# Fitting a nanobody to the helices and tail of a DUF2267 protein

This site on a DUF2267 domain-containing protein poses a problem of mixed chemistry. Hydrophobic side chains lie among glutamates and glutamines on its helices, next to a C-terminal tail that carries both charges. A binder has to cover nonpolar surface without leaving polar groups buried and unpartnered.

Target sequence: MQDELTAAIAEDLGINGLPPKEQQELITQFGEVALKAATLAVFEKLVPEKRDEFAKLAGAGDANALKVFLDHEVPAHETVVKAAVADEIKRFKDFQSRDAV

Starting nanobody (VHH): EVQLVESGGGLVKPGGSLRLSCAASGFTLGALVMAWFRQAPGKEREFVSAILVRGHTHYADSVKGRFTISRDNAKNSLYLQMNSLRAEDTAVYYCAAVSPFGRSRSRPENFSYWGQGTLVTVSS

Backbone model:
Amino acid sequence: MQDELTAAIAEDLGINGLPPKEQQELITQFGEVALKAATLAVFEKLVPEKRDEFAKLAGAGDANALKVFLDHEVPAHETVVKAAVADEIKRFKDFQSRDAV
Amino acid sequence: EVQLVESGGGLVKPGGSLRLSCAASGFTLGALVMAWFRQAPGKEREFVSAILVRGHTHYADSVKGRFTISRDNAKNSLYLQMNSLRAEDTAVYYCAAVSPFGRSRSRPENFSYWGQGTLVTVSS
């Protein structure tokens, strides 16, 4: 299951042709970037009055409490997260496919 | 601990060649965007060249056709072959690295890791 998720991420990023060590380091970096992007995207959907509570729950690491909060305050949060992750994958692939700096 | 160490700088006559090396440790070089920057006396640090994770390369207009960036992932090393050197190429050259998931690959403020620099002097 973990290897299946890792392989799916590698395919989505277009890096499955790289040596395993590079793949693993890229997937780790992607996880960090994707988490930050998803967190920001959810944060931007929150009414300003709820943003401090979100930060507290996210910092506490209680995933169940955070899910209950987001189910109520941002009903589409799973969709928002998926879109943010997809955007990061697209940005990486676009960057790799162009001769841009 | 991430470290980048440049070498290969020195004094060379105009029209000459030098090859810079950058030895990386504490990370896999092939998993980062690697770049060369340079800083001439009294000037801001400027972009020279970059190599992306999948091997695409970029060059500043001022060095295109004269400089070649390359890497050897087995040796965890980055190189800059500098040919047809000119006086205006005189600078401290820096090896730098940034996540391939970052926002920019050419602005020095966006790079996370830096070497100490190696001096290249092009003079008669």
């Amino acid at each position: 299951m973990q290897d299946e998720l890792t392989a799916a991420i590698a395919e989505d990023l277009g890096i499955n042709g790289l040596p395993p060590k590079e793949q693993q380091e890229l997937i780790t970096q992607f996880g960090e970037v994707a988490l930050k992007a998803a967190t920001l995207a959810v944060f931007e959907k929150l009414v300003p009055e709820k943003r401090d509570e979100f930060a507290k729950l996210a910092g506490a690491g209680d995933a169940n409490a955070l899910k209950v909060f987001l189910d109520h305050e941002v009903p589409a949060h799973e969709t928002v997260v998926k879109a943010a992750v997809a955007d990061e994958i697209k940005r990486f692939k676009d960057f790799q496919s162009r001769d841009a700096v | 601990e991430v470290q980048l160490v440049e070498s290969g700088g020195g004094l060379v006559k105009p029209g000459g060649s030098l090859r810079l090396s950058c030895a990386a440790s504490g990370f896999t070089l092939g998993a980062l965007v690697m770049a060369w920057f340079r800083q001439a006396p009294g000037k801001e640090r400027e972009f020279v060249s970059a190599i992306l994770v999948r091997g695409h390369t970029h060059y500043a207009d001022s060095v295109k056709g004269r400089f070649t960036i390359s890497r050897d992932n087995a040796k965890n090393s980055l190189y800059l072959q500098m040919n047809s050197l000119r006086a205006e190429d005189t600078a401290v050259y820096y090896c730098a690295a940034v996540s391939p998931f970052g926002r920019s690959r050419s602005r020095p403020e966006n790079f996370s890791y830096w070497g100490q620099g190696t001096l290249v002097t092009v003079s008669s």

All structures and binding effects here are computed, and none is measured. Numbering is sequential along each chain and follows no antibody scheme. Each variant is made from the running best, initially the starting nanobody, and compared with it. Mutations carry forward only where stated.

## Variant 1: S to D at position 99, R to E at position 103

These two CDR3 mutations are predicted to impair binding. Beforehand, binder S99 only grazes target Q29, as binder R103 does target R91. The variant has no reliable pose, so its contacts cannot explain the result. One possibility is that added negative charge suits an already acidic target poorly.

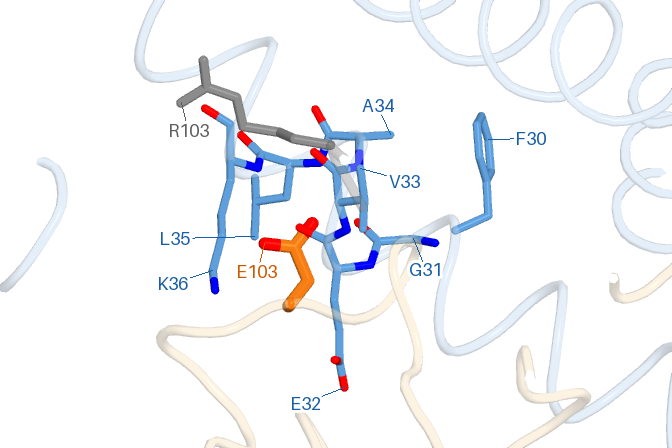
R to E at position 103, laid onto the earlier pose, with the old side chain gray, the new one orange and target residues F30 to K36 blue. Only one of the repeated predictions is pictured each time, with dashes for its possible hydrogen bonds; the text goes by what most predictions agree on, which may be fewer bonds.

## Variant 2: S to G at position 99, F to T at position 101

The modelled interaction gets weaker with this pair. Binder F101, in CDR3, sits among target L13, L26, Q29, F30, V33 and F92, a largely hydrophobic pocket between helices. The variant cannot be placed with confidence. Small, polar threonine probably underfills the pocket, although glycine may also loosen the loop.

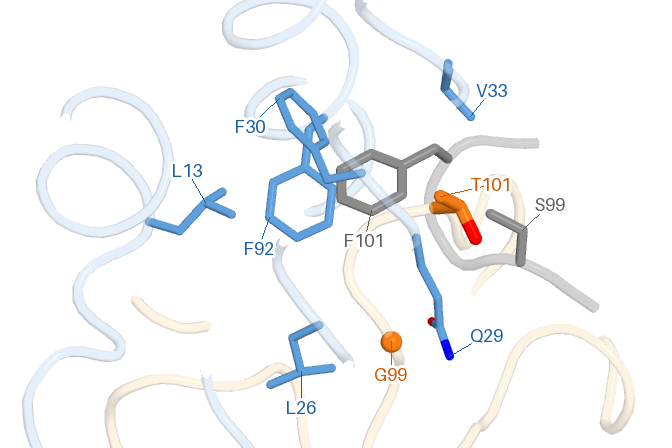
F to T at position 101 and S to G at position 99, with target L13, L26, Q29, F30, V33 and F92.

## Variant 3: R to S at position 54

This CDR2 mutation is predicted to be harmless, but brings no gain and is not kept. Binder R54 hydrogen-bonds to the backbone of target G14 and contacts target Q96. Serine gives up G14, keeps the Q96 contacts and adds a bond to that residue's backbone, while binder H58 loses its bond to target D99. The arginine appears dispensable.

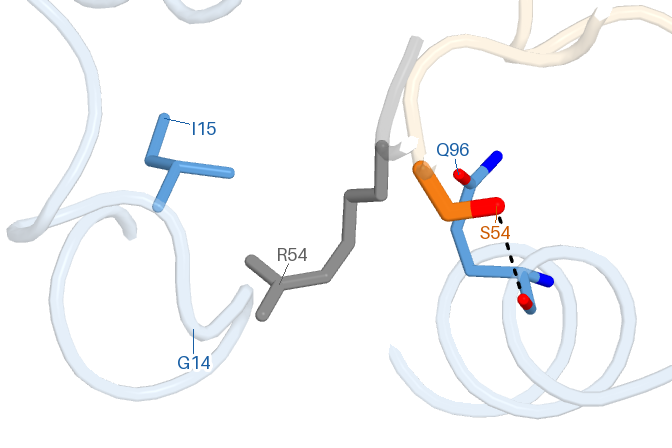
R to S at position 54, with target G14, I15 and Q96.

## Variant 4: A to D at position 31, T to R at position 57

Together these mutations are computed to be unfavorable. Binder A31, in CDR1, rests against target L26 and bonds through its backbone to target Q29, whereas binder T57, in CDR2, has no lasting contact. No dependable pose emerges. Aspartate may be costly beside a leucine on an acidic helix, but the arginine could also contribute.

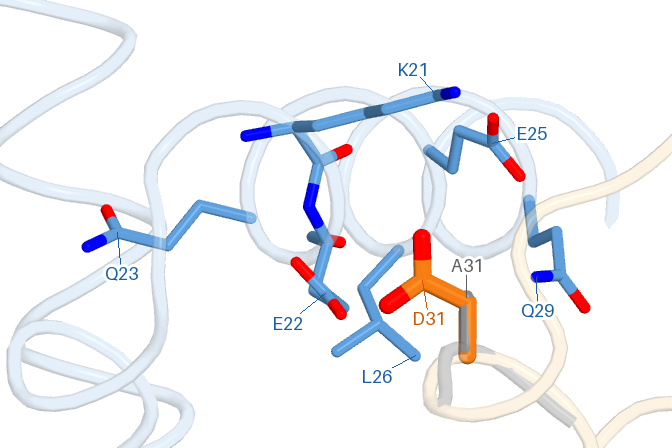
A to D at position 31, laid onto the earlier pose, with target E22, E25, L26 and Q29.

## Variant 5: G to K at position 30

Lysine here is predicted to be harmful. Binder G30, in CDR1, just brushes target E22, so a salt bridge might seem available, but the variant's placement is too uncertain to show one. The loop may depend on glycine's small size or backbone freedom.

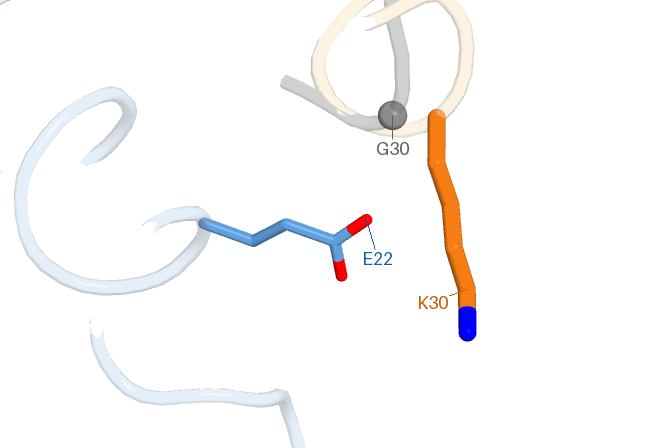
G to K at position 30, with target E22.

## Variant 6: F to Y at position 101, R to G at position 105

Predicted binding weakens with these CDR3 mutations. In the running best, binder F101 fills the hydrophobic pocket, while binder R105 lies against target F95 and V101 and bonds to the backbone of target A100. The new contacts are unresolved. Burying a tyrosine hydroxyl and removing the arginine side chain are both plausible costs.

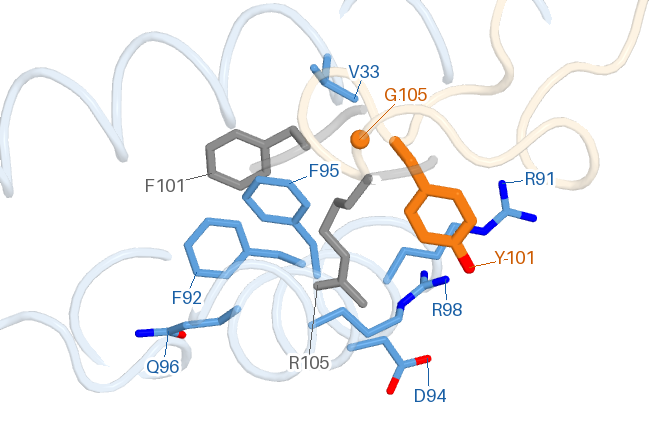
F to Y at position 101 and R to G at position 105, with target residues including V33, F92 and F95.

## Variant 7: S to F at position 106

This CDR3 mutation is predicted to improve binding, and the variant becomes the running best. Binder S106 touches target V101 at the tip of the tail, whereas F106 meets target F95 and A100. Binder H56 and H58 lose their bonds to the backbone of target Q96 and D99, respectively, and H58 leaves target V101. Covering the aromatic ring of F95 seems to outweigh those losses.

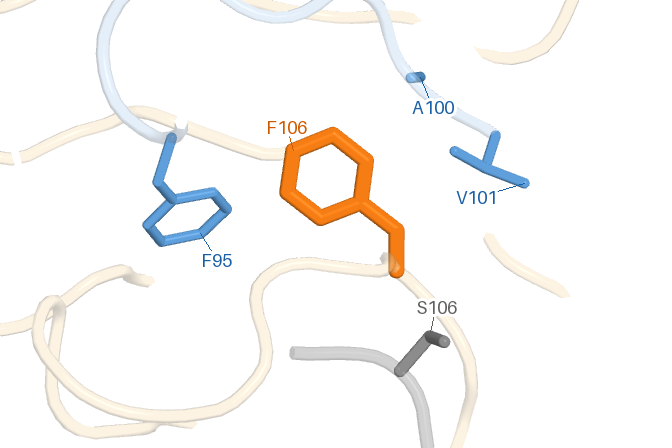
S to F at position 106, with target F95, A100 and V101.

## Variant 8: F to I at position 101

The modelled interaction gets much weaker. Isoleucine replaces the ring that reaches target L13, L26, F30 and F92, and no trustworthy pose results. Since this is a lone mutation, hydrophobicity by itself appears insufficient. The pocket probably needs the reach and flat shape of phenylalanine.

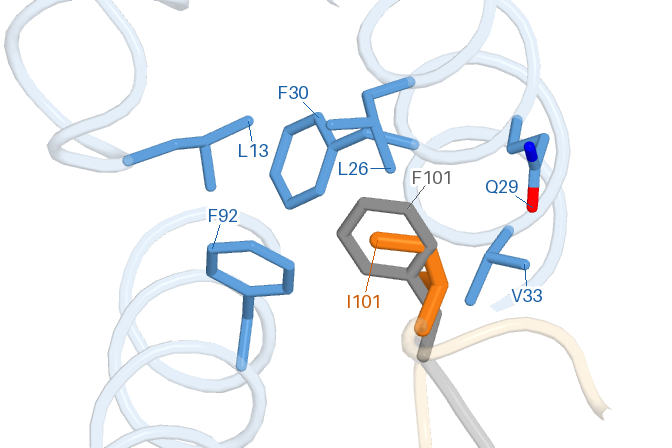
F to I at position 101, with target L13, L26, Q29, F30, V33 and F92.

## Variant 9: R to K at position 54, P to L at position 100

This pair is computed to be strongly unfavorable. Binder R54 contacts target G14 and Q96, and binder P100 lies against target F92, but their replacements cannot be located reliably. Because serine is tolerated at position 54, suspicion falls on losing the proline, which may orient neighboring F101. The pair does not isolate that effect.

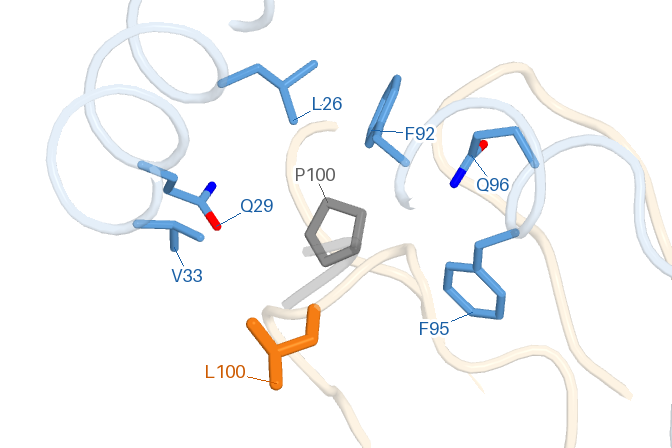
P to L at position 100, laid onto the earlier pose, with target residues including L26, F92 and Q96.

## Variant 10: L to Y at position 32, R to L at position 54

The combination is predicted to be helpful, and both mutations join F106 in the running best. In CDR1, binder L32 scarcely reaches target Q29, while Y32 lies against target E25 and Q29 and hydrogen-bonds to E25. Binder L54 trades arginine's hydrogen bonds for packing against target L18, and still touches target Q96.

Elsewhere, binder H58 loses a bond to the backbone of target R98, and binder F106 leaves target A100. The gain could come from the new polar contact, the new nonpolar contact or both.

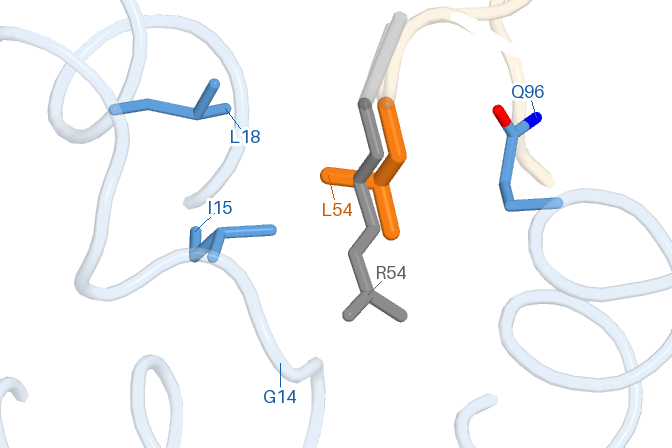
R to L at position 54, with target G14, I15, L18 and Q96.

## Variant 11: H to M at position 58, P to N at position 100

These mutations are predicted to impair binding severely. In the running best, binder H58 touches target A100, and binder P100 sits against target L26 and F92. The variant yields no credible pose. Polar asparagine seems a poor match for those hydrophobic neighbors and lacks proline's rigidity, though methionine may share the blame.

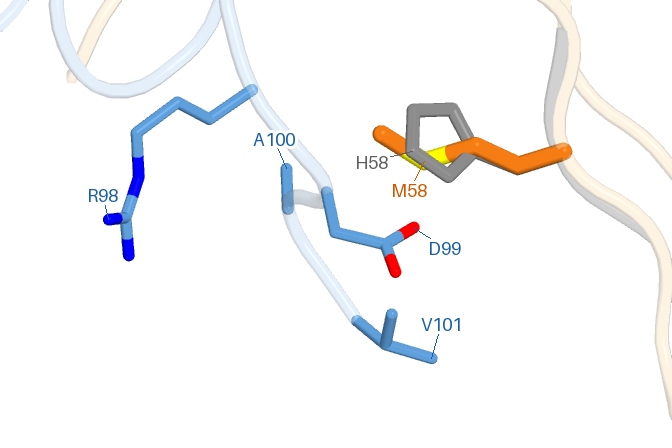
H to M at position 58, laid onto the earlier pose, with target R98, D99, A100 and V101.

## Variant 12: L to F at position 54, R to S at position 103

The modelled interaction gets stronger, and both mutations carry forward. Where binder L54 touches target L18 and Q96, F54 spans target G14, I15, F92 and Q96, bridging a loop and a helix. Binder position 103 stays peripheral, skimming target F95 instead of R91.

Binder T28 gains a backbone bond to target E25, binder V53 packs against target Q96, and binder H58 regains its bond to target R98. The ring's broader coverage is a likely cause, but it is not tested apart from the serine.

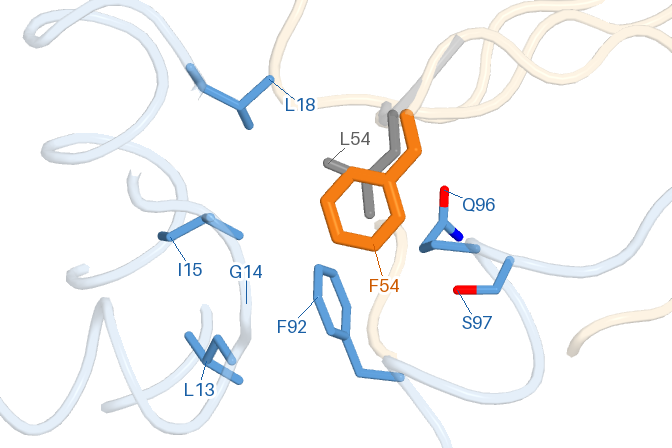
L to F at position 54, with target residues including G14, I15, L18, F92 and Q96.

## Variant 13: S to G at position 104

Glycine at this CDR3 position is computed to be unfavorable. Binder S104 touches target F95 and bonds through its backbone to target R98, and G104 keeps only the bond. Binder H58 also stops packing against R98, although binder F54 picks up target L18. Less cover for F95 and a looser loop may explain the decline.

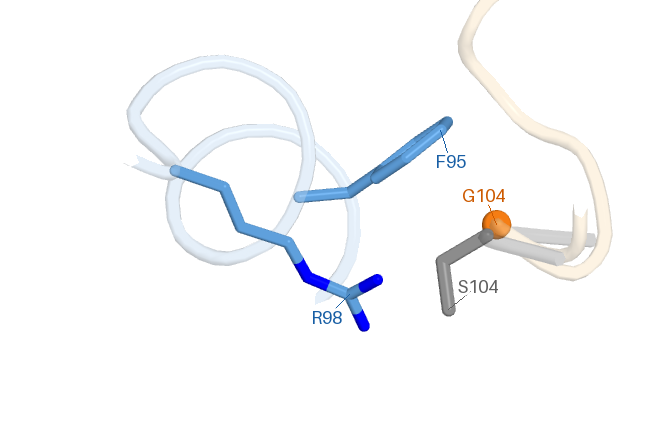
S to G at position 104, with target F95 and R98.

## Variant 14: V to K at position 33, H to N at position 56

This pair is predicted to be very harmful. Binder V33 rests on target F95, while binder H56 touches target S97 and hydrogen-bonds to target D99. Neither replacement holds a steady contact. The pose shifts, binder L52 leaves target F95 and Q96, and binder T28 loses its backbone bond to target E25. Either a charge beside F95 or the lost hold on the tail could set this off.

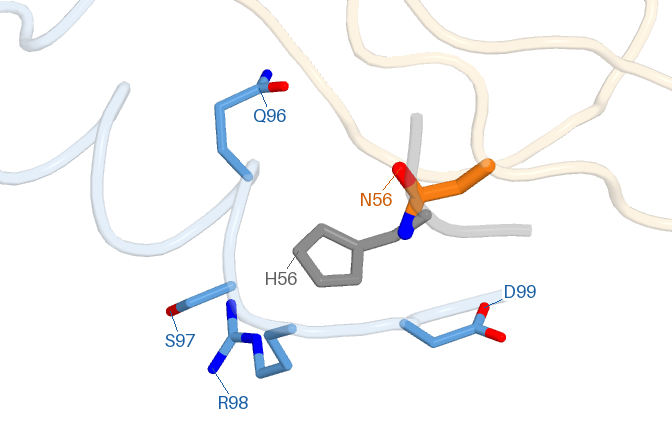
H to N at position 56, with target Q96, S97, R98 and D99.

## Variant 15: H to L at position 58, S to M at position 103

Predicted binding falls sharply. Binder H58 lies against target R98 and A100 and bonds to the R98 backbone, whereas binder S103 hardly meets target F95. The variant's pose is uncertain. Leucine's side chain cannot make histidine's hydrogen bond, which may matter, but a cost from the bulkier methionine is not excluded.

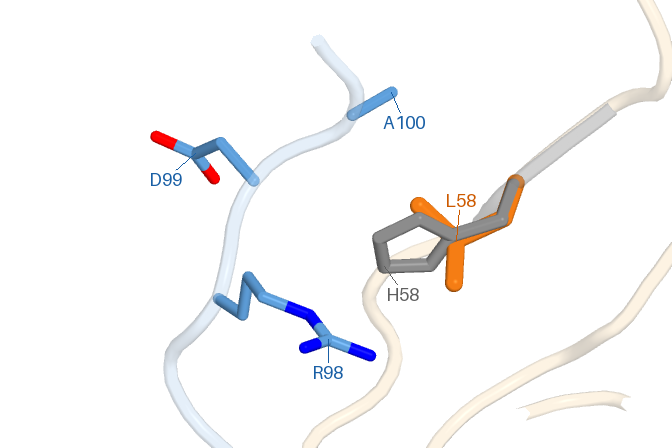
H to L at position 58, laid onto the earlier pose, with target R98, D99 and A100.

## Variant 16: F to L at position 101

Leucine is predicted to impair binding greatly. Binder L101 retains target Q29, F30, V33 and F92 but no longer reaches L13 or L26. The nanobody shifts, and packing is lost between binder V53 and target L26 and between binder H58 and target R98. As with isoleucine, a smaller aliphatic group seems unable to fill the pocket.

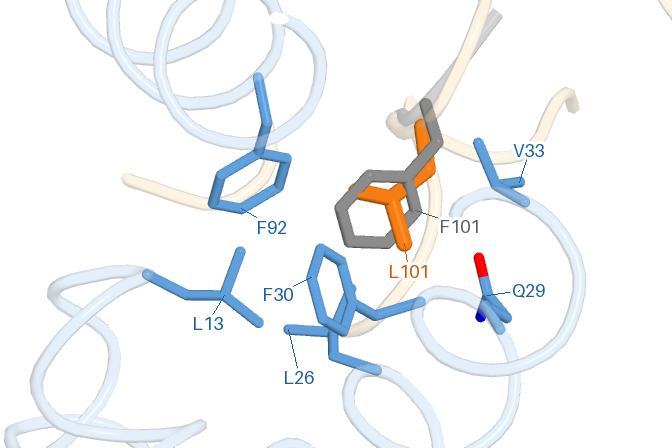
F to L at position 101, with target L13, L26, Q29, F30, V33 and F92.

## Variant 17: V to Y at position 33, F to V at position 54

The modelled interaction becomes far weaker. Binder Y33 keeps target F95 and adds packing and a hydrogen bond to target Q96. Binder V54, however, holds only Q96, giving up target G14, I15 and F92. Binder V53 loses its Q96 contacts, and binder T28 its backbone bond to target E25, while binder H58 gains target D99. Valine may be too short to bridge the site, or tyrosine may displace its neighbors.

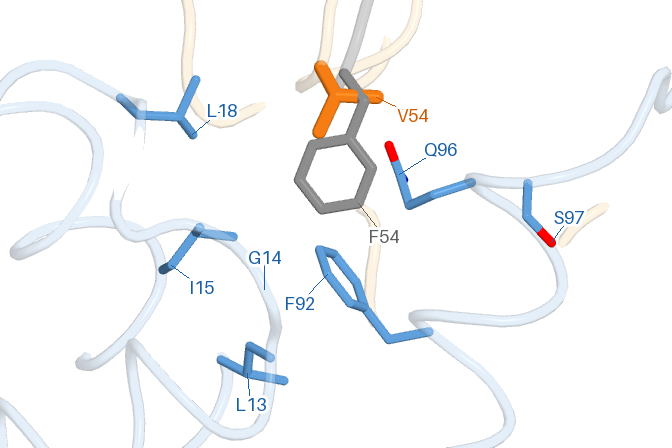
F to V at position 54, with target residues including G14, I15, F92 and Q96.

## Variant 18: A to G at position 31, V to K at position 33

These CDR1 mutations are computed to be highly unfavorable. Binder G31 keeps the backbone bond to target Q29 but loses alanine's packing against target E25 and L26. Binder K33 still touches target F95. Binder T28, V53 and H56 each lose some contact, although binder F106 regains target A100. The missing methyl group and the added charge are both possible causes.

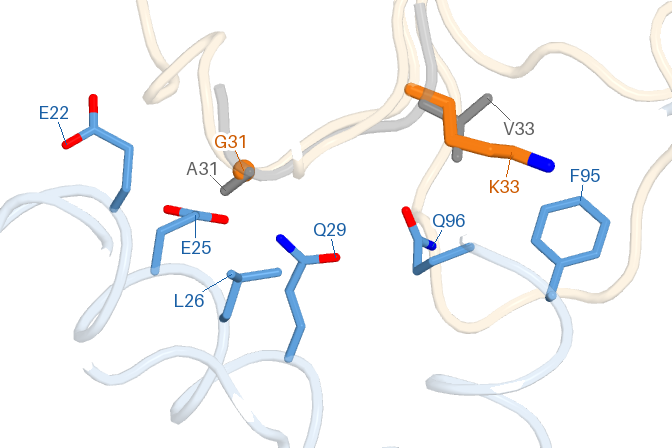
A to G at position 31 and V to K at position 33, with target residues including E25, L26, Q29 and F95.

## The final design

Variant 12 is the best overall, with a confidently modelled interface and much stronger predicted binding than the start. It carries L to Y at position 32, R to F at position 54, R to S at position 103 and S to F at position 106.

Final sequence: EVQLVESGGGLVKPGGSLRLSCAASGFTLGAYVMAWFRQAPGKEREFVSAILVFGHTHYADSVKGRFTISRDNAKNSLYLQMNSLRAEDTAVYYCAAVSPFGSSRFRPENFSYWGQGTLVTVSS

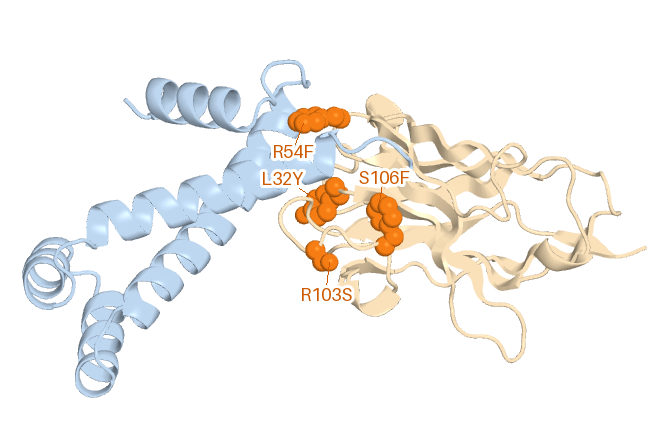
The whole final complex, with the target pale blue, the binder pale orange and side chains that differ from the start as orange spheres.

## What this target wants from a binder

The predictions favor a hydrophobic center built on binder F101, in the pocket lined by target L13, L26, F30, V33 and F92, with binder P100 alongside. They also favor covering target F95 with an aromatic ring at binder position 106, supported by the small side chains of binder S104 and V33. At binder position 54, a large hydrophobic group, preferably phenylalanine, appears to suit the space between target I15 and F92, although that evidence comes from paired mutations.

Around this center, the favored design pairs up polar groups. Binder T28 and Y32 bond to target E25, binder S99 and the backbone of A31 to target Q29, and binder H56 and H58 to the tail.

Single mutations argue against isoleucine or leucine at binder position 101, lysine at 30 and glycine at 104. Less directly, paired mutations argue against acidic residues at 31, 99 and 103, lysine or tyrosine at 33, and replacing P100 or either histidine. Overall, the predictions favor well-fitted nonpolar packing, sometimes even at the cost of a hydrogen bond at the rim.